# Fitting a minibinder to a head-tail adaptor protein

The surface that this minibinder covers on its target, a head-tail adaptor protein, is made of strands and neighbouring loops. Tryptophans give it a broad aromatic face, with charged side chains nearby.

Target sequence: MRAGRLNTPATLLELNADIQACELDWMWCGIDTKESAEPPFPTGLRNPAKVAIRAWWDERLRQGRYLRTEHRLFHIDSARDYRGDRAELAITATEFIGERAQLVRASRPARCVRVFLDMQSPWRDENGQVIDYRTRAEVALIEAGRVHTDDRLTVGGVTYLVTALPSDMDDGIVRNIWLEPL

Starting binder, 67 residues: NEVDLREVMNFILRAYRDYLRTGRISEENARRALEFYRAFPNKEELKENFSPEMWDFFQRLVEAAQQ

Every structure and binding outcome described here is computed rather than measured.

Binder helix 1 supplies most of the starting interface. Its R6, M9 and N10 gather around target W56, while M9, L13, R17 and L20 cover the target stretch from W26 to W28. Binder R17 and R21 form salt bridges with target D25 and E23, respectively. Farther along the binder, loop residue F50 and helix 4 residue M54 meet target W28.

Each variant is made from the best design so far, called the baseline. Below, target residues are labelled as such, and all others belong to the binder.

## Around the target's tryptophans

Applied to the starting baseline, Y16D/M54L is predicted to strongly disfavor binding. Y16 in helix 1 originally grazes target W26, and M54 rests against target W28. The variant has no reliable bound arrangement. A carboxylate beside an aromatic surface may be costly, or branched leucine may fit less well than flexible methionine, but the two effects cannot be separated.

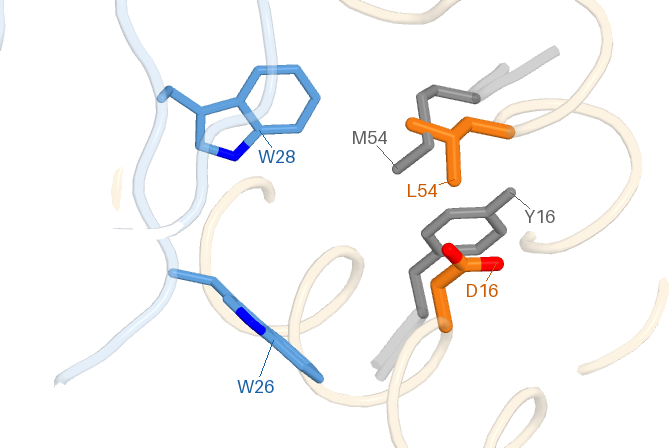
Y16D/M54L is shown by target W26 and W28, with old side chains gray, new ones orange and target residues blue. Throughout, dashed lines are the polar contacts of just the one model drawn; the discussion ignores those that don't recur across predictions.

If the binder undergoes E48D, its complex is expected to form about as readily, and the baseline stays. Either acid at this helix 3 position only brushes target R5, so shortening the side chain probably sacrifices little.

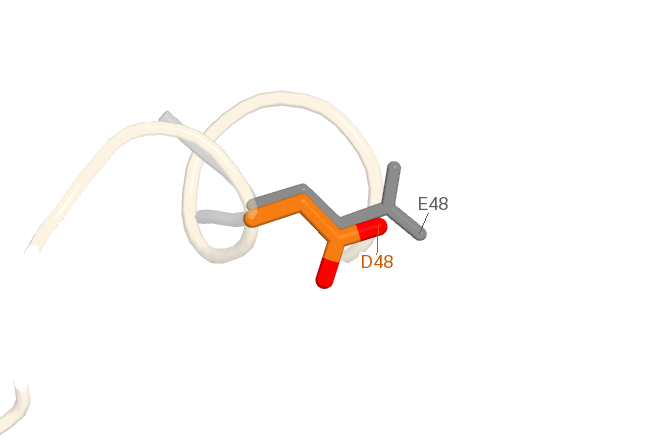
E48D is shown with no target residue near enough to draw.

The binder bearing R6M/L20Y is predicted to stick to the target worse than the baseline. Methionine still lies against target W56 but loses arginine's hydrogen bond to the backbone of target W57. Y20 keeps leucine's contact with target W26. Elsewhere, I12 and Y16 gain packing, while M9 leaves target W56 and the R17 salt bridge disappears. The added packing apparently does not offset the losses.

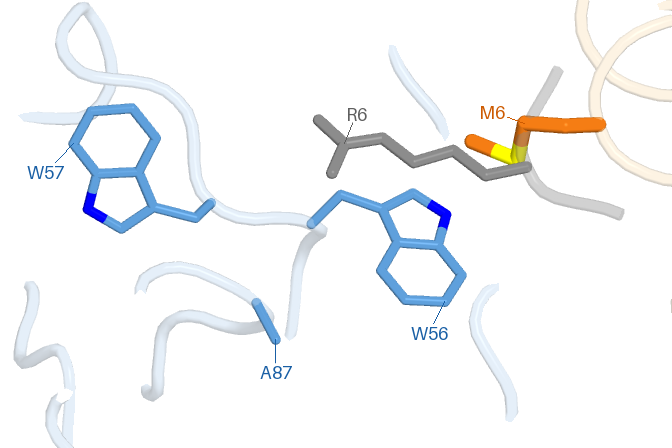
R6M is shown beside target W56, W57 and A87.

With M9F/R17L applied, predicted binding is greatly reduced. M9 normally nestles against target W28 and W56, with a backbone hydrogen bond to the former, and R17 pairs with target D25. The variant cannot be placed with confidence. A rigid ring may crowd the methionine site, and leucine cannot form a salt bridge, so either change could contribute.

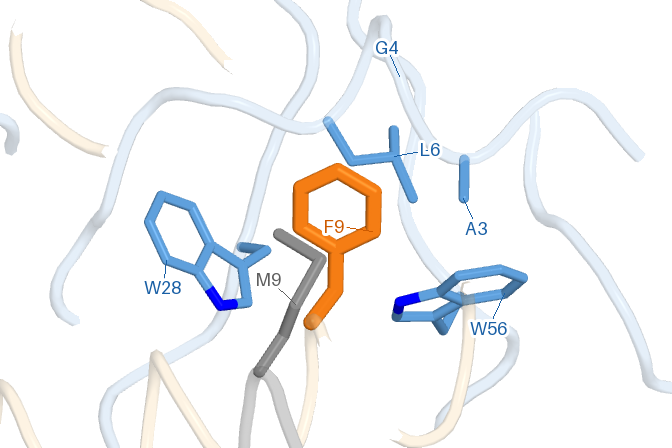
M9F is shown among target A3, G4, L6, W28 and W56.

Set against the baseline, M9V/R14K is far inferior in modelled binding. No dependable pose emerges. Since R14 in helix 1 only skims target D25, suspicion falls on valine, which lacks methionine's reach and is less suited to a helix. The pair does not isolate that effect, however.

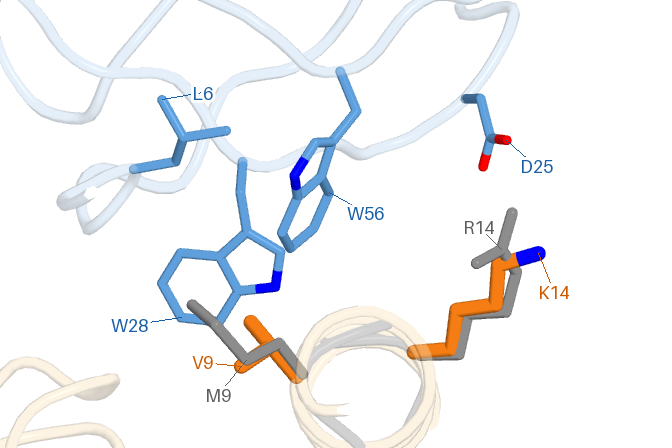
M9V/R14K is laid onto the earlier design's pose, beside target L6, D25, W28 and W56.

## Along the strand from target D25 to W28

Introduced into the baseline, F50K disfavors binding in the prediction. Phenylalanine in this loop presses against target W28, whereas lysine hardly meets it. The likely cost is lost nonpolar contact with the indole ring.

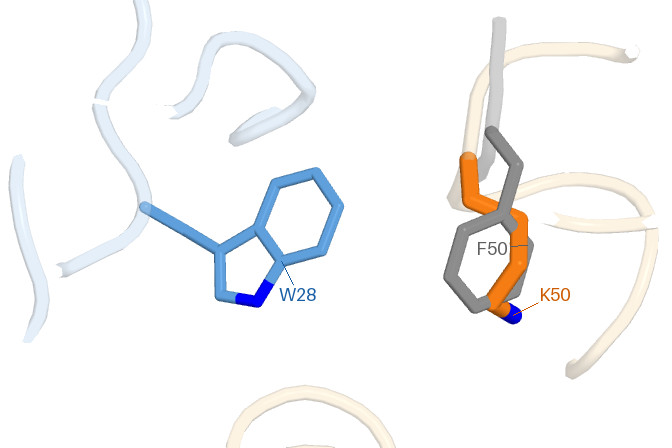
F50K is shown next to target W28.

If the binder takes on R17H/F50M, the complex is predicted to form about as readily as before, and neither change is kept. Histidine gives up the salt bridge to target D25 but stays against target W26 and hydrogen-bonds to it, while L20 loses contact there. M50 preserves packing on target W28, suggesting that position 50 needs nonpolar contact more than a ring.

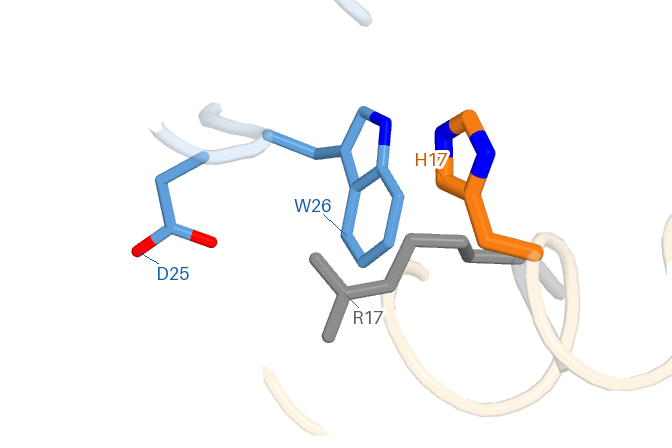
R17H is shown with target D25 and W26.

The binder bearing L13W is expected to hold the target far worse than the baseline. L13 sits centrally, touching target P9, W26, M27 and W28, and its replacement leaves no convincing pose. Tryptophan is probably too large for so enclosed a site.

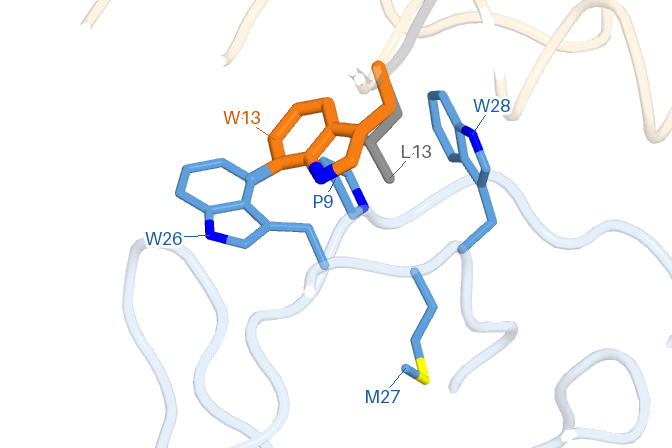
L13W is shown amid target P9, W26, M27 and W28.

With R17E applied, computed binding is sharply reduced. Glutamate still lies against target W26, but the salt bridge to target D25 is gone, and the two acids plausibly repel. R6 also loses its hydrogen bond to the backbone of target W57. New contacts from R14 and Y16 to target W26 evidently fail to compensate.

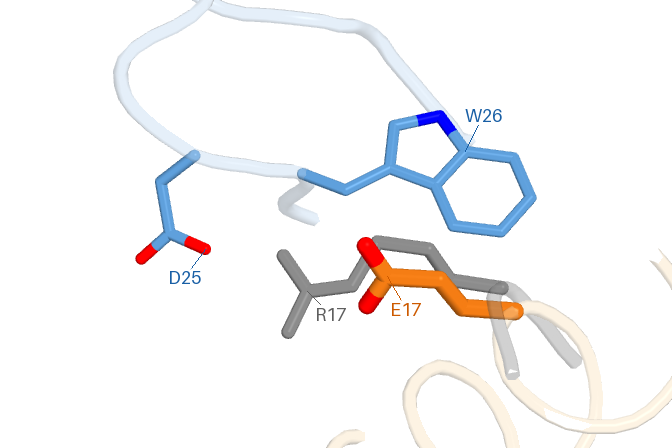
R17E is shown near target D25 and W26.

## Target W56 and the polar margins

Compared with the baseline, N10F/N49Y has far inferior predicted binding. F10 contacts target W56 as asparagine does. In helix 3, N49 only grazes target G4, R5 and N7, whereas Y49 settles against target R5. Y16 and M54 also gain packing, so the contacts do not explain the decline.

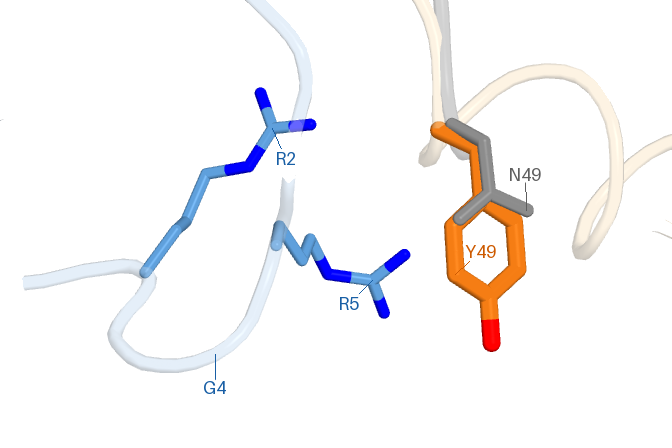
N49Y is shown beside target R2, G4 and R5.

Applied alone, N10W is predicted to heavily disfavor binding. Asparagine fits against target W56, but the tryptophan variant finds no trustworthy placement. Together with the preceding variant, this suggests that position 10 tolerates large aromatic groups poorly, despite its aromatic neighbours.

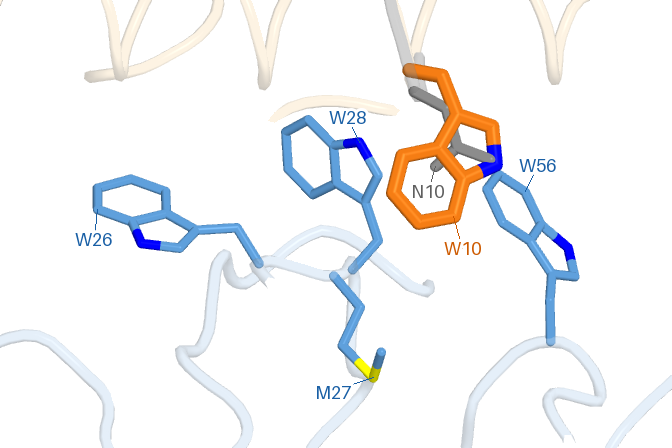
N10W is shown with target W26, M27, W28 and W56.

If the binder undergoes R21Q/N49L, its complex is expected to form much less readily. Neutral glutamine loses the salt bridge to target E23, and neither new residue keeps a consistent target contact. The missing charge pair is a plausible cause, though N49L may share the responsibility.

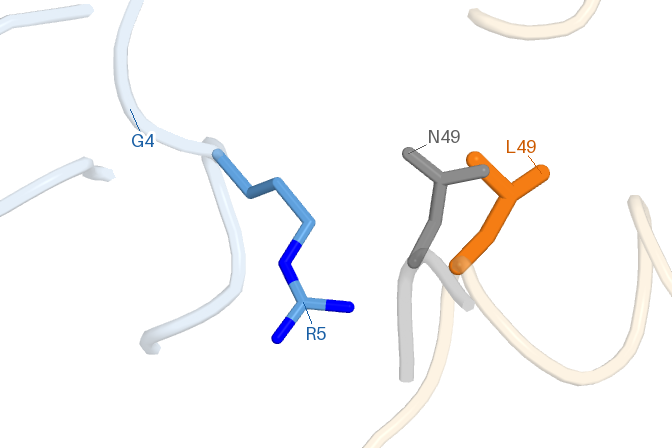
N49L is shown near target G4 and R5.

The binder bearing R6K is predicted to stick about as well as the baseline, which remains the starting design. Lysine keeps the packing on target W56 without the hydrogen bond to target W57, and Y16 gains packing on target W26. That hydrogen bond seems dispensable, at least when a long, positive side chain remains.

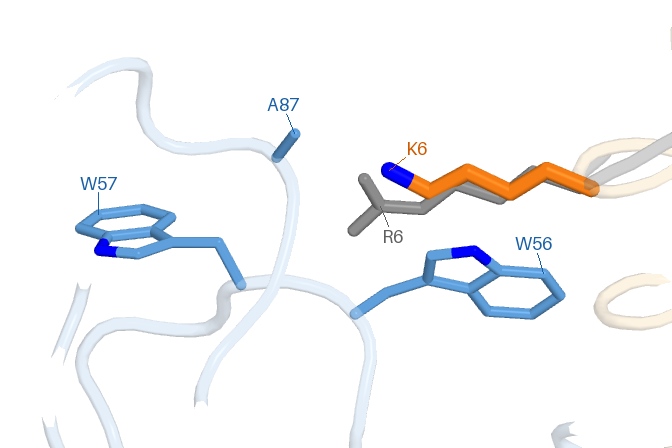
R6K is shown alongside target W56, W57 and A87.

## The face formed by target P9, W26 and W28

With N49S/M54Y applied, predicted binding is enhanced, and this variant becomes the baseline. Y54 retains methionine's contact with target W28 and also reaches target P9, which L13 no longer packs against. S49 only brushes target N7. Aromatic rings pack well on proline, making tyrosine an appealing explanation, but neither change is tested alone.

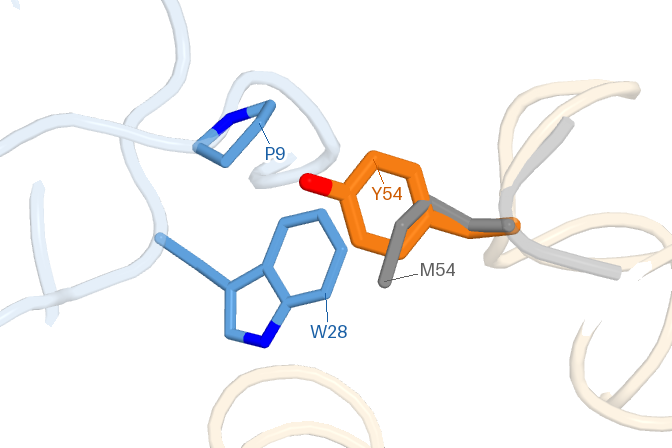
M54Y is shown with target P9 and W28.

Set against this baseline, R17V is inferior in modelled binding. Both side chains touch target W26, and R17 shows no steady salt bridge in this baseline, so the contacts leave the cause open. Valine's shorter reach, lack of charge or poor helix propensity could each matter.

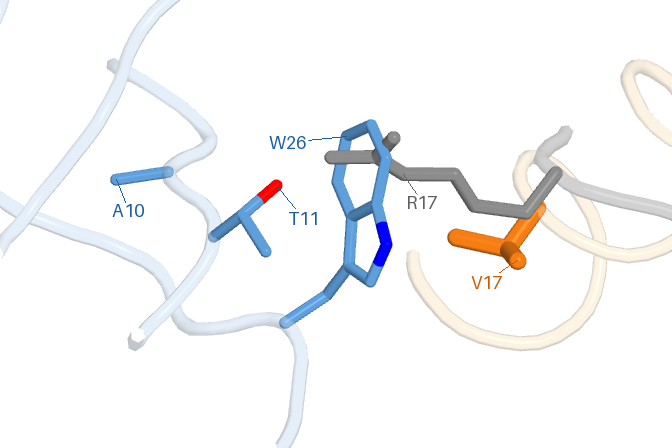
R17V is shown by target A10, T11 and W26.

Added to the baseline, M9R/R17V is computed to strongly disfavor binding. V17 again touches target W26. R9 keeps methionine's contacts with target W28 and adds hydrogen bonds to target N7 and the backbone of target L6, but leaves target W56. Although R21 regains its salt bridge, F50 separates from target W28 and Y54 from target P9. The drop exceeds that of R17V alone, suggesting that polar bonds from position 9 are a poor exchange for nonpolar packing.

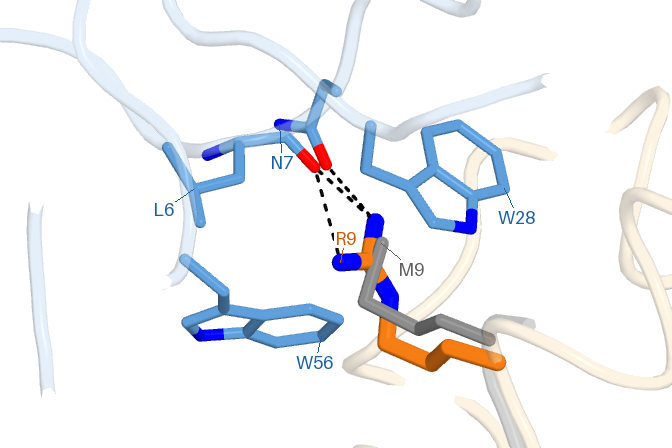
M9R is shown among target L6, N7, W28 and W56.

If the binder undergoes S51P, its complex is predicted to form more readily, and the change joins the baseline. Serine makes no lasting target contact, whereas proline rests on target W28. S49 also gains a hydrogen bond to target R5, and E53 no longer sits close to the like-charged target E70. Proline restricts the backbone, so it may steady the loop as well as add nonpolar surface.

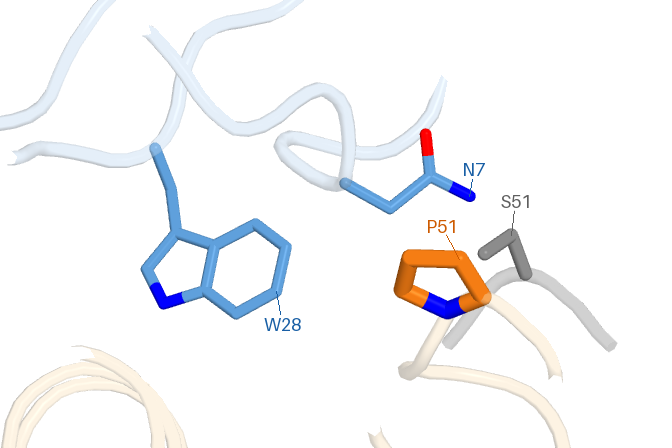
S51P is shown beside target N7 and W28.

The binder bearing R17K/F50Y is expected to stick worse than this baseline, and the pair is not kept. Like the arginine it replaces here, K17 pairs with target D25 and touches target W26. Y50 likewise preserves contact with target W28. These matching contacts do not account for the loss.

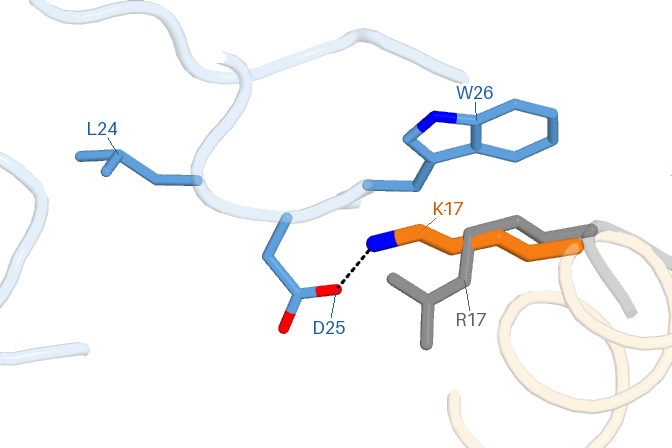
R17K is shown with target L24, D25 and W26.

## The interface as a whole

The best design carries N49S/S51P/M54Y. Its predicted binding is far better than that of the starting design, and its interface is modelled with confidence.

Final binder: NEVDLREVMNFILRAYRDYLRTGRISEENARRALEFYRAFPNKEELKESFPPEYWDFFQRLVEAAQQ

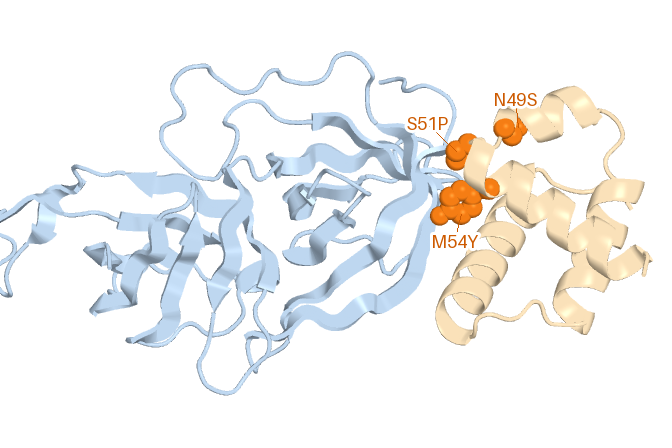
The final complex is shown with the target pale blue, the binder pale orange and the side chains of N49S/S51P/M54Y as orange spheres.

The predictions favor a binder that covers the target's tryptophans with closely fitting side chains. On helix 1, that means flexible, nonpolar M9, compact N10 and medium-sized L13, with L20 against target W26. Positive residues flank this core: arginine or lysine at position 6, and arginines at 17 and 21 facing target D25 and E23. Histidine at 17 is tolerated alongside F50M.

Around target W28 and P9, the predictions favor a nonpolar residue at 50, proline at 51 and tyrosine at 54, accompanied by serine at 49 near target R5. They argue against bulky aromatics at 10 or 13, an acid or valine at 17, and lysine at 50. Replacing M9 or removing the charge at 21 also looks risky, although that evidence comes from paired changes.